# Tuning a nanobody against an Hpt domain protein

The target is a signal transduction histidine kinase, phosphotransfer (Hpt) region domain protein from Pirellulaceae.

Target sequence: MDESQSPSHDWRAQLSGHAGDHKETLIAISDAFLEEVPMLIERIRKAAGSGDSRTLRTAAHTLKSCFRYVASDDDINAAAEVEKKADSPDQITQQQIDHLDQLAQKWCQRVGQLKAETAQSI

Starting nanobody, numbered sequentially along the chain: QLQLVESGGGLVQAGGSLRLSCTASGSSGSMGWFRQGPGKEREFVAVILLPSGRTYYVDSVKGRFTISRDNAKNTLYLQMNSLKSEDTAVYYCAASDDPFFNFEYWGKGTRVTVSS

Folding the sequences together gives this model.
Amino acid sequence: MDESQSPSHDWRAQLSGHAGDHKETLIAISDAFLEEVPMLIERIRKAAGSGDSRTLRTAAHTLKSCFRYVASDDDINAAAEVEKKADSPDQITQQQIDHLDQLAQKWCQRVGQLKAETAQSI
Amino acid sequence: QLQLVESGGGLVQAGGSLRLSCTASGSSGSMGWFRQGPGKEREFVAVILLPSGRTYYVDSVKGRFTISRDNAKNTLYLQMNSLKSEDTAVYYCAASDDPFFNFEYWGKGTRVTVSS
Repeated sequence: MDESQSPSHDWRAQLSGHAGDHKETLIAISDAFLEEVPMLIERIRKAAGSGDSRTLRTAAHTLKSCFRYVASDDDINAAAEVEKKADSPDQITQQQIDHLDQLAQKWCQRVGQLKAETAQSI
Repeated sequence: QLQLVESGGGLVQAGGSLRLSCTASGSSGSMGWFRQGPGKEREFVAVILLPSGRTYYVDSVKGRFTISRDNAKNTLYLQMNSLKSEDTAVYYCAASDDPFFNFEYWGKGTRVTVSS
């Protein structure tokens, strides 16, 4: 009976809730997520490498907002830490950017799968 | 607290056009349009995301509706062409402090009725 099978984070319910449980809205949000998130990772990587603090801050802030649709606090905080360090971009490590990229890939894969499932259930 | 006021709703013949406006009392992040048809739940129509400026639409309105924004006037527009009876709804303006789909502020709505 005491099963540790309960998820601590129901990201499908979280994303569906933002869509008001409306399938066309979920697809539109998913399309935006799948286009915006990879672009934001590339902007973060470029801005960190060139020391462009304003672009870095804006891109990290935007990625944080995208992650709020699906991600747990840990993943959201990873984006928030890059945003917080944007004025000192030399303190942002390649490992932090690579980790953020890995999180972005994970969430894009999950969102893409949910979008495909939602489109099939019309 | 951000205030949103919609206008431009009315009765229009199928195939016709309408332009909705939404004036915000101050600056905001992303803005969008939602609608609620008779006996239906509120559904997303279109959004302009900041900072990218990219627009996204539900499939049922793509090619017919155009969302745009005049940042100097804090005004959001929805140009609705080739209107259909299923577009009949109360249209709501929405805005967010966040740059993505996290809408916290809502207008009271403007009614659009499309007669066949």

Every structure and outcome here is computed rather than measured, with each effect drawn from comparing predicted interfaces.

## Aromatic rings and the acidic helix

With p.Phe101Tyr in place, the binder is predicted to underperform the starting design, which remains the current lead. Either ring rests on the target's Ile29, Ala32 and Tyr69, and the backbone hydrogen bond to Tyr69 survives. These contacts don't explain the loss, though the hydroxyl may be unwelcome in such nonpolar surroundings.

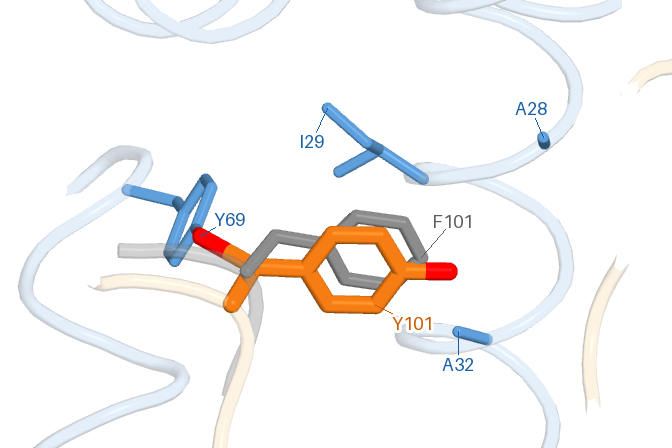
The p.Phe101Tyr site beside target Ile29, Ala32 and Tyr69, with the old side chain gray, the new one orange and target residues blue. Dashes in these pictures mark polar contacts in a single prediction; the discussion ignores those that don't recur across predictions.

For the binder carrying p.Tyr56Lys, predicted association is strongly disfavored relative to the current lead. The tyrosine lies against target Ala32 and hydrogen-bonds to Glu35 and Glu36. Lysine forms a salt bridge with Glu35 but loses Glu36, suggesting that complementary charge cannot replace a well-placed ring and hydroxyl.

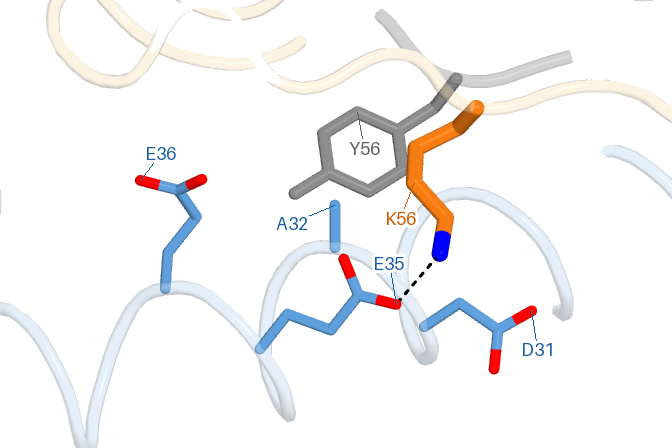
The p.Tyr56Lys site with target Asp31, Ala32, Glu35 and Glu36.

The pair p.Pro51Tyr/p.Asp98Glu makes predicted binding much stronger, and this mutant becomes the current lead. Where proline touched target Thr58 and Thr62, tyrosine spans Glu36, Leu40 and Thr62 and hydrogen-bonds to Glu36. Binder Glu98 gives up the aspartate's links to target Ser65 and Arg68. The tyrosine looks the likelier contributor, but neither mutation is tested alone.

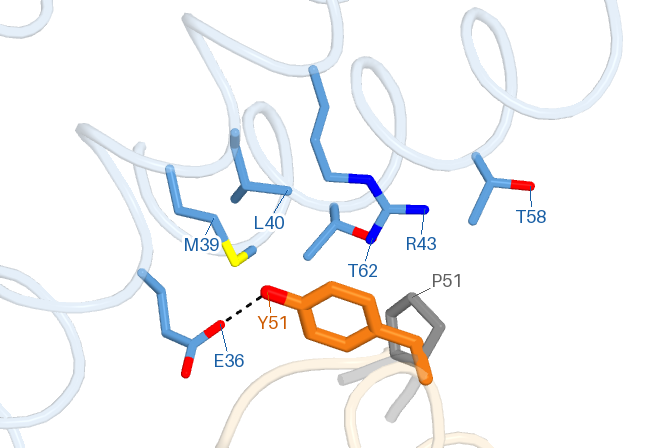
The p.Pro51Tyr site with target Glu36, Leu40, Thr58 and Thr62.

Introduced into this binder, p.Ser52Tyr is a roughly neutral change for predicted binding and is not kept. Serine only grazes target Glu36, whereas tyrosine reaches Met39, Leu40 and Arg43. However, binder Tyr51 loses its hold on target Glu36 and Leu40, so the neighboring rings may be competing for one patch.

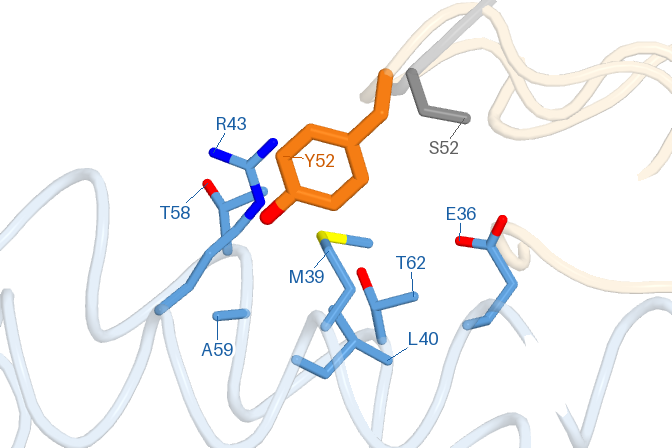
The p.Ser52Tyr site with target Glu36, Met39, Leu40 and Arg43.

With p.Leu49Tyr/p.Tyr51Ala/p.Phe100Tyr/p.Asn102Tyr in place, the binder is expected to fall far short of the current lead. No reliable binding arrangement emerges, so the new contacts are unknown. Removing the ring that engages target Glu36 while enlarging other side chains could spoil the fit.

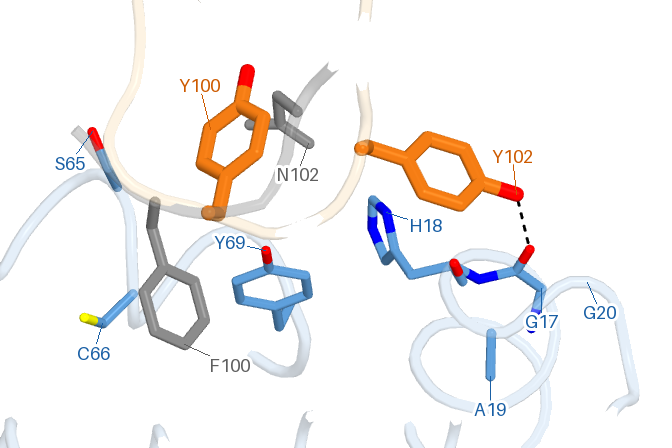
The p.Phe100Tyr/p.Asn102Tyr sites with target His18, Ser65, Cys66 and Tyr69.

For the mutant carrying p.Tyr51Thr/p.Ser52His, modelled association is much less favorable than for the current lead. Binder His52 takes over hydrogen bonding to target Glu36, but Thr51 finds no lasting partner. The tyrosine's packing against target Leu40 and Thr62 disappears, suggesting that its value goes beyond the hydrogen bond.

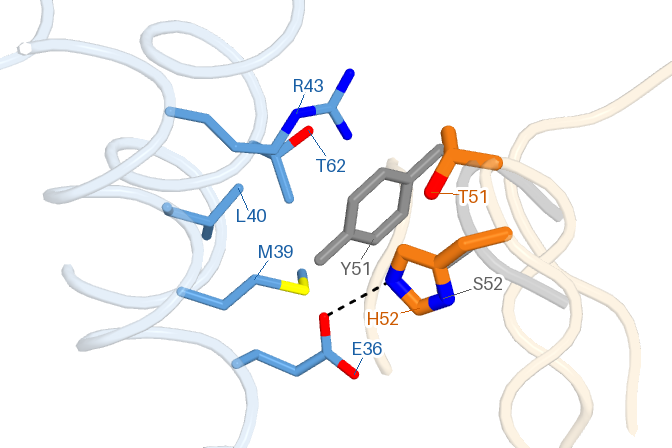
The p.Tyr51Thr/p.Ser52His sites with target Glu36, Leu40 and Thr62.

## The CDR3 loop and the surface around target Tyr69

Together, p.Tyr51Asn/p.Glu98Gln/p.Pro99Tyr/p.Phe101Met make computed binding far weaker. Binder Asn51 merely brushes target Thr58, Tyr99 abandons the proline's seat on target His61, Thr62 and Ser65, and Met101 misses target Ala32. New hydrogen bonds from binder Gln98 apparently cannot repay so much lost packing.

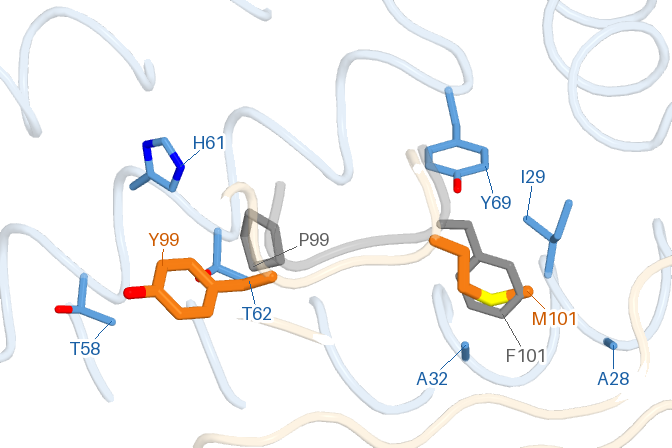
The p.Pro99Tyr/p.Phe101Met sites with target Ile29, Ala32, His61, Thr62 and Tyr69.

On its own, p.Asn102Asp is a predicted improvement for binding and joins the current lead. Asparagine only skims the surface, while aspartate hydrogen-bonds to target His18 and Tyr69 and settles against the latter. A carboxylate is a strong hydrogen-bond acceptor, which probably suits these donors.

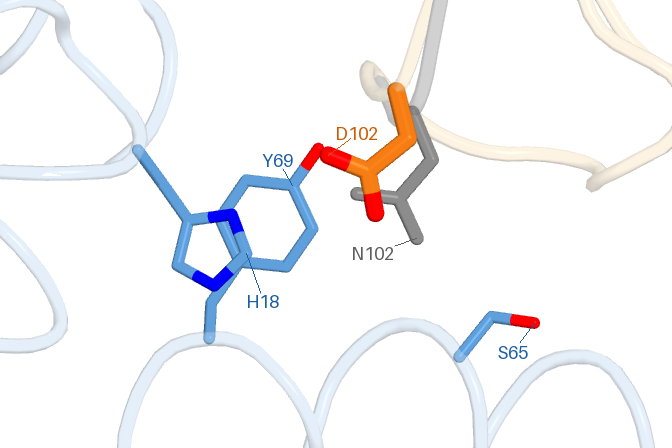
The p.Asn102Asp site with target His18, Ser65 and Tyr69.

With p.Phe100Tyr in place, the binder is predicted to roughly match the current lead, which keeps its phenylalanine. Both rings contact target Ala32, Cys66 and Tyr69. Tyrosine trades packing on target Phe33 for hydrogen bonds to the backbone of Ile29 and Phe33, which may just offset the cost of burying a hydroxyl.

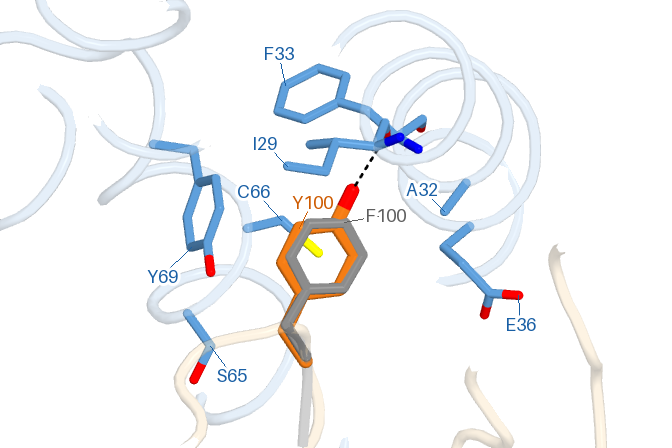
The p.Phe100Tyr site with target Ile29, Ala32, Phe33, Cys66 and Tyr69.

For the binder carrying p.Pro99Ser, computed association is heavily disfavored relative to the current lead. Proline nestles against target His61, Thr62 and Ser65, whereas serine hardly reaches the surface. Proline also restricts the backbone, so it may help hold the binder's neighboring aromatic rings in position.

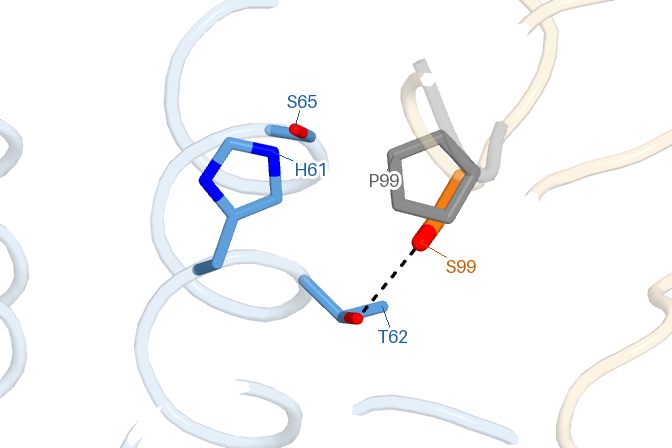
The p.Pro99Ser site with target His61, Thr62 and Ser65.

The pair p.Ser52Thr/p.Asp102Tyr makes predicted binding weaker. Binder Thr52 stays as peripheral as the serine was. Tyr102 leans on target His18, Arg68 and Tyr69 but lacks the aspartate's hydrogen bonds, hinting that this patch values polar pairing over bulk.

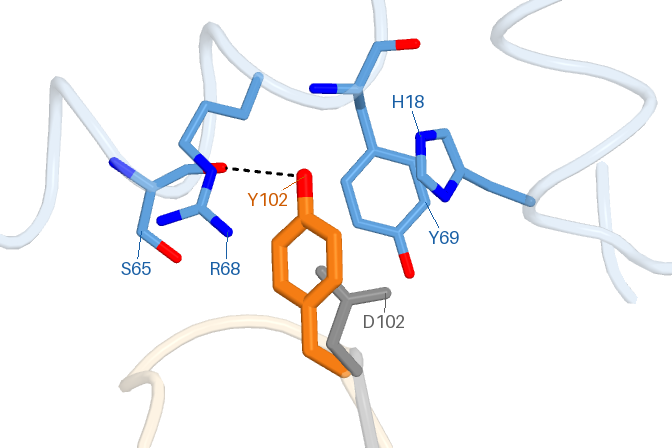
The p.Asp102Tyr site with target His18, Ser65, Arg68 and Tyr69.

Introduced into the current lead, p.Tyr51Met/p.Asp102Tyr is a setback for modelled binding. Methionine retains contact with target Leu40 and Thr62 but cannot donate a hydrogen bond to Glu36. Binder Tyr102 again forfeits the bonds to target His18 and Tyr69. Either loss could be responsible.

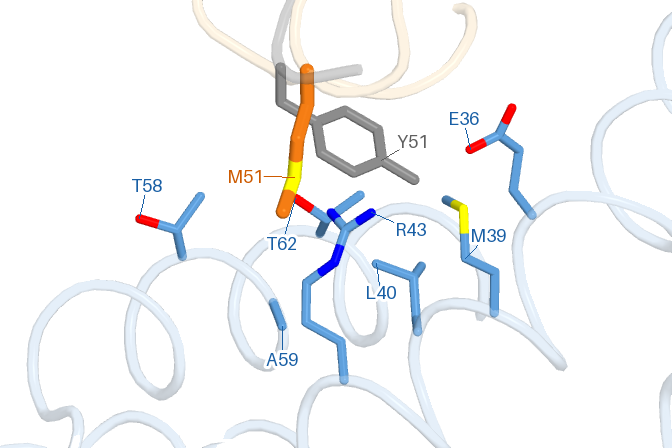
The p.Tyr51Met site with target Glu36, Leu40, Thr58 and Thr62.

## The loop flanks and the central patch

With p.Ser30Pro/p.Ser96Gly/p.Asp97Leu/p.Glu104Asp in place, the binder is predicted to trail the current lead. None of these positions touches the target consistently, before or after. Binder Arg54 does lose its packing against target Glu36 and Met39, so the effect may travel indirectly through loop shape.

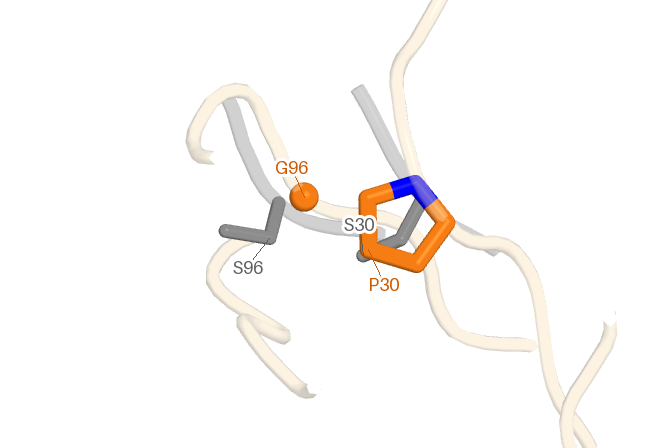
The p.Ser30Pro/p.Ser96Gly sites, with no target residue near enough to draw.

For the mutant carrying p.Tyr51Gly/p.Arg54Gly/p.Glu98Asp/p.Phe101Leu, predicted association is far less favorable. The glycines strip away packing around target Glu36, Met39 and Leu40, along with the tyrosine's hydrogen bond and the arginine's salt bridge to Glu36. Binder Leu101 loses target Ala32, while Asp98 still engages target Ser65 and Arg68. The glycines are plausible culprits, though their effect is not isolated.

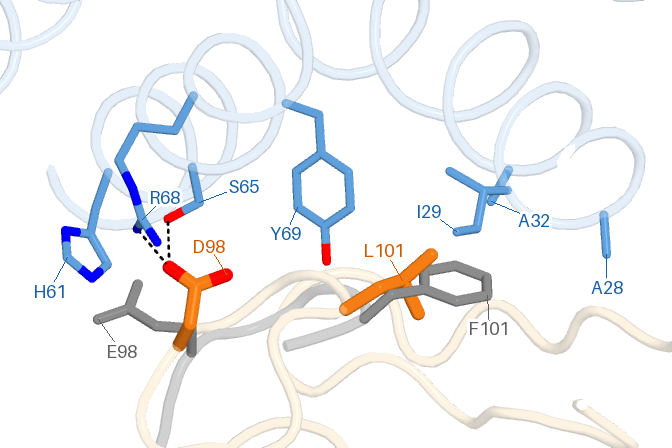
The p.Glu98Asp/p.Phe101Leu sites with target Ile29, Ala32, Ser65, Arg68 and Tyr69.

The combination p.Ser30Ala/p.Ser96Gly/p.Phe100Trp/p.Glu104Gln makes predicted binding stronger, and all four mutations pass into the current lead. Tryptophan keeps the phenylalanine's contacts with target Ala32, Phe33, Cys66 and Tyr69 and extends to Glu36 and Ser65. Its larger ring may better fill the space between the helices. The other mutated residues have no persistent target contact, but could contribute indirectly.

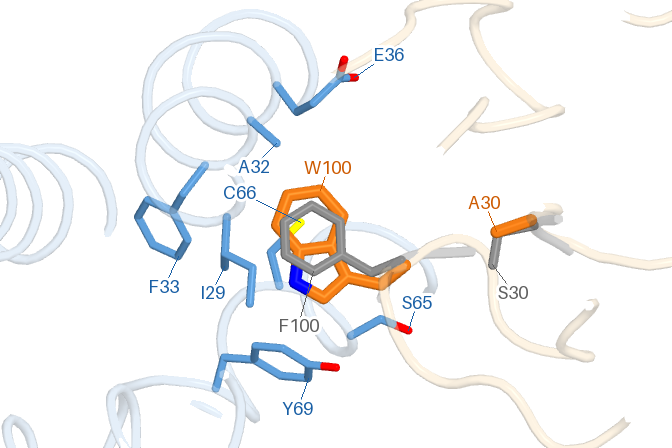
The p.Ser30Ala/p.Phe100Trp sites, shown with target Ala32, Phe33, Glu36, Ser65, Cys66 and Tyr69.

## Around target Glu35 and Glu36

Introduced into this binder, p.Leu49Lys/p.Tyr56Phe/p.Pro99Gln/p.Trp100Met is a major setback for predicted binding. The modelled complex is too uncertain to read contacts from. The mutant does lack the hydroxyl that bonded to target Glu35 and Glu36, the rigid proline and the broad central ring, any of which could matter.

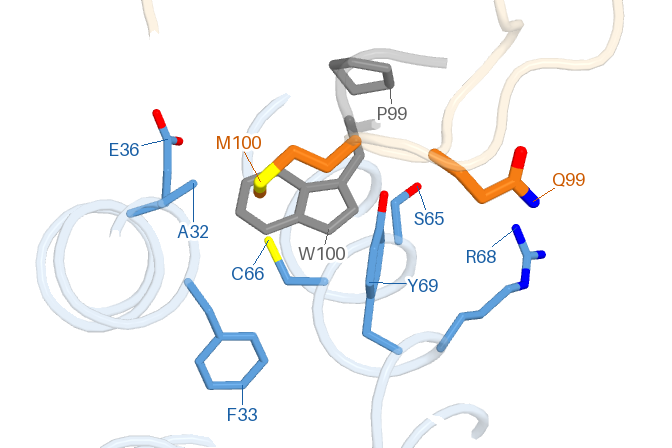
The p.Pro99Gln/p.Trp100Met sites with target Phe33, Ser65, Cys66 and Tyr69.

With p.Tyr51Arg/p.Tyr56Met in place, the binder is expected to underperform the current lead by a wide margin. Again, its placement on the target is unreliable. Both replaced tyrosines hydrogen-bonded to target Glu36, and adding a positive charge seems a poor substitute.

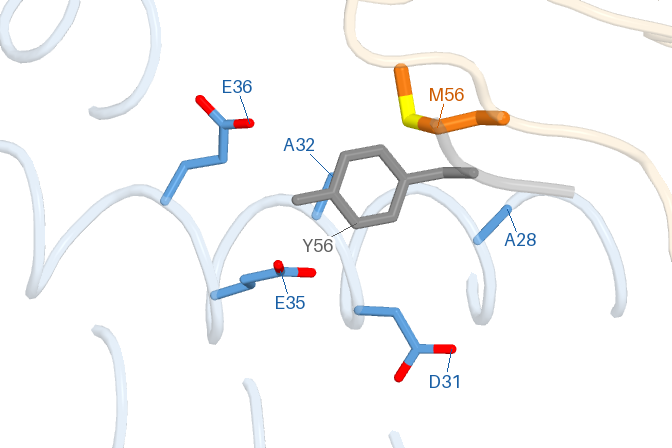
The p.Tyr56Met site with target Asp31, Ala32, Glu35 and Glu36.

For the binder carrying p.Ser52Arg/p.Trp100Leu, computed association is strongly disfavored. Unlike serine, binder Arg52 forms salt bridges with target Glu35 and Glu36, but binder Arg54 loses its own bridge to Glu36. Leucine retains only target Cys66 and Tyr69 from the tryptophan's footprint, probably leaving the center underfilled.

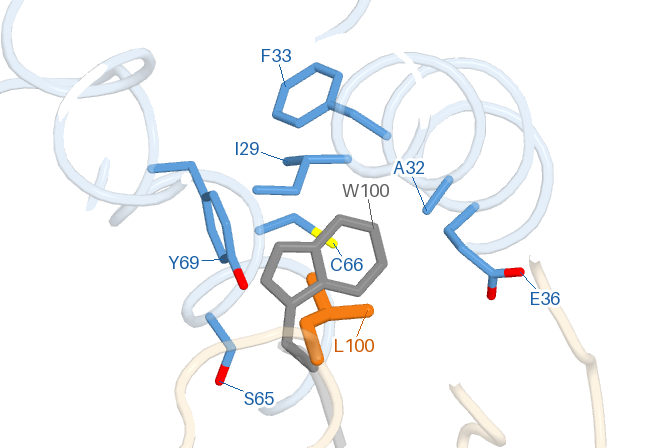
The p.Trp100Leu site with target Ala32, Phe33, Cys66 and Tyr69.

The set p.Leu49Arg/p.Tyr51Ala/p.Arg54Met/p.Tyr56Asn makes modelled binding much weaker. Binder Arg49 gains a salt bridge to target Glu36, while Met54 keeps the old arginine's packing without its charge. Binder Ala51 falls out of steady contact, and Asn56 touches only target Ala32. Moving the salt bridge apparently does little to compensate for the missing tyrosines.

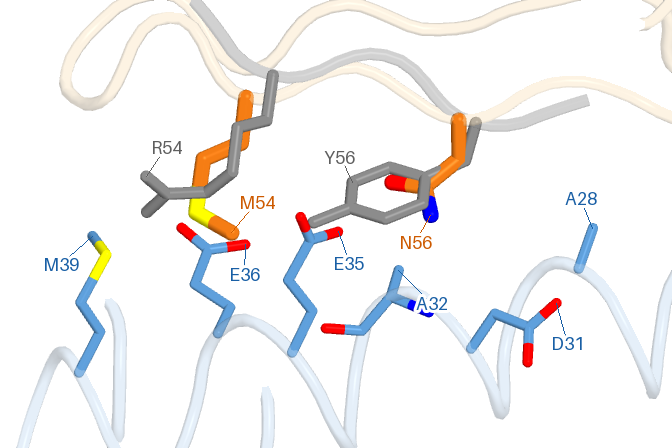
The p.Arg54Met/p.Tyr56Asn sites with target Ala32, Glu35, Glu36 and Met39.

## The whole interface

The best design overall carries p.Ser30Ala/p.Pro51Tyr/p.Ser96Gly/p.Asp98Glu/p.Phe100Trp/p.Asn102Asp/p.Glu104Gln. It is predicted to bind far better than the starting nanobody, with a confidently modelled interface.

Final sequence: QLQLVESGGGLVQAGGSLRLSCTASGSSGAMGWFRQGPGKEREFVAVILLYSGRTYYVDSVKGRFTISRDNAKNTLYLQMNSLKSEDTAVYYCAAGDEPWFDFQYWGKGTRVTVSS

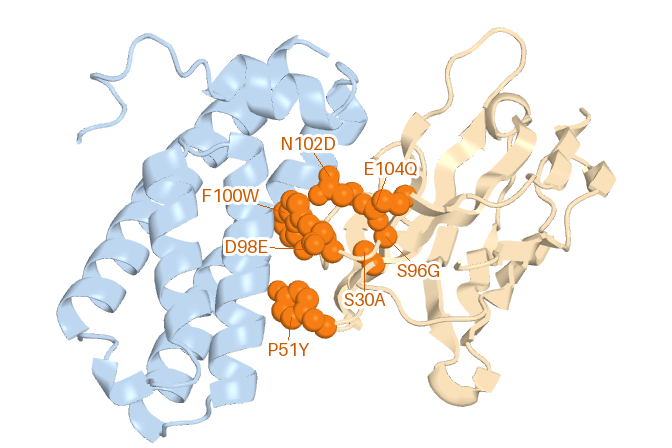
The final complex, with the target pale blue, the binder pale orange and side chains that differ from the start as orange spheres.

The predictions favor an aromatic center on the binder. Position 100 suits a large ring against target Ala32, Phe33, Cys66 and Tyr69: phenylalanine and tyrosine perform alike, and tryptophan features in the best design. Beside it, the binder does best with a plain phenylalanine at 101, proline at 99 against target His61 and Thr62, and aspartate at 102 to hydrogen-bond with target Tyr69.

Along the target's acidic helix, the predictions favor side chains that both pack and make polar bonds. Binder Tyr51, Arg54 and Tyr56 all do this at target Glu36, with binder Leu49 packed alongside. Extra contacts from binder position 52 bring no evident benefit.

The changes to avoid, by these predictions, are swapping those tyrosines for small or positively charged residues, replacing Pro99, adding a hydroxyl at 101 and, judging from combined mutants, removing the ring at 100 or trading the hydrogen bonds at 102 for bulk.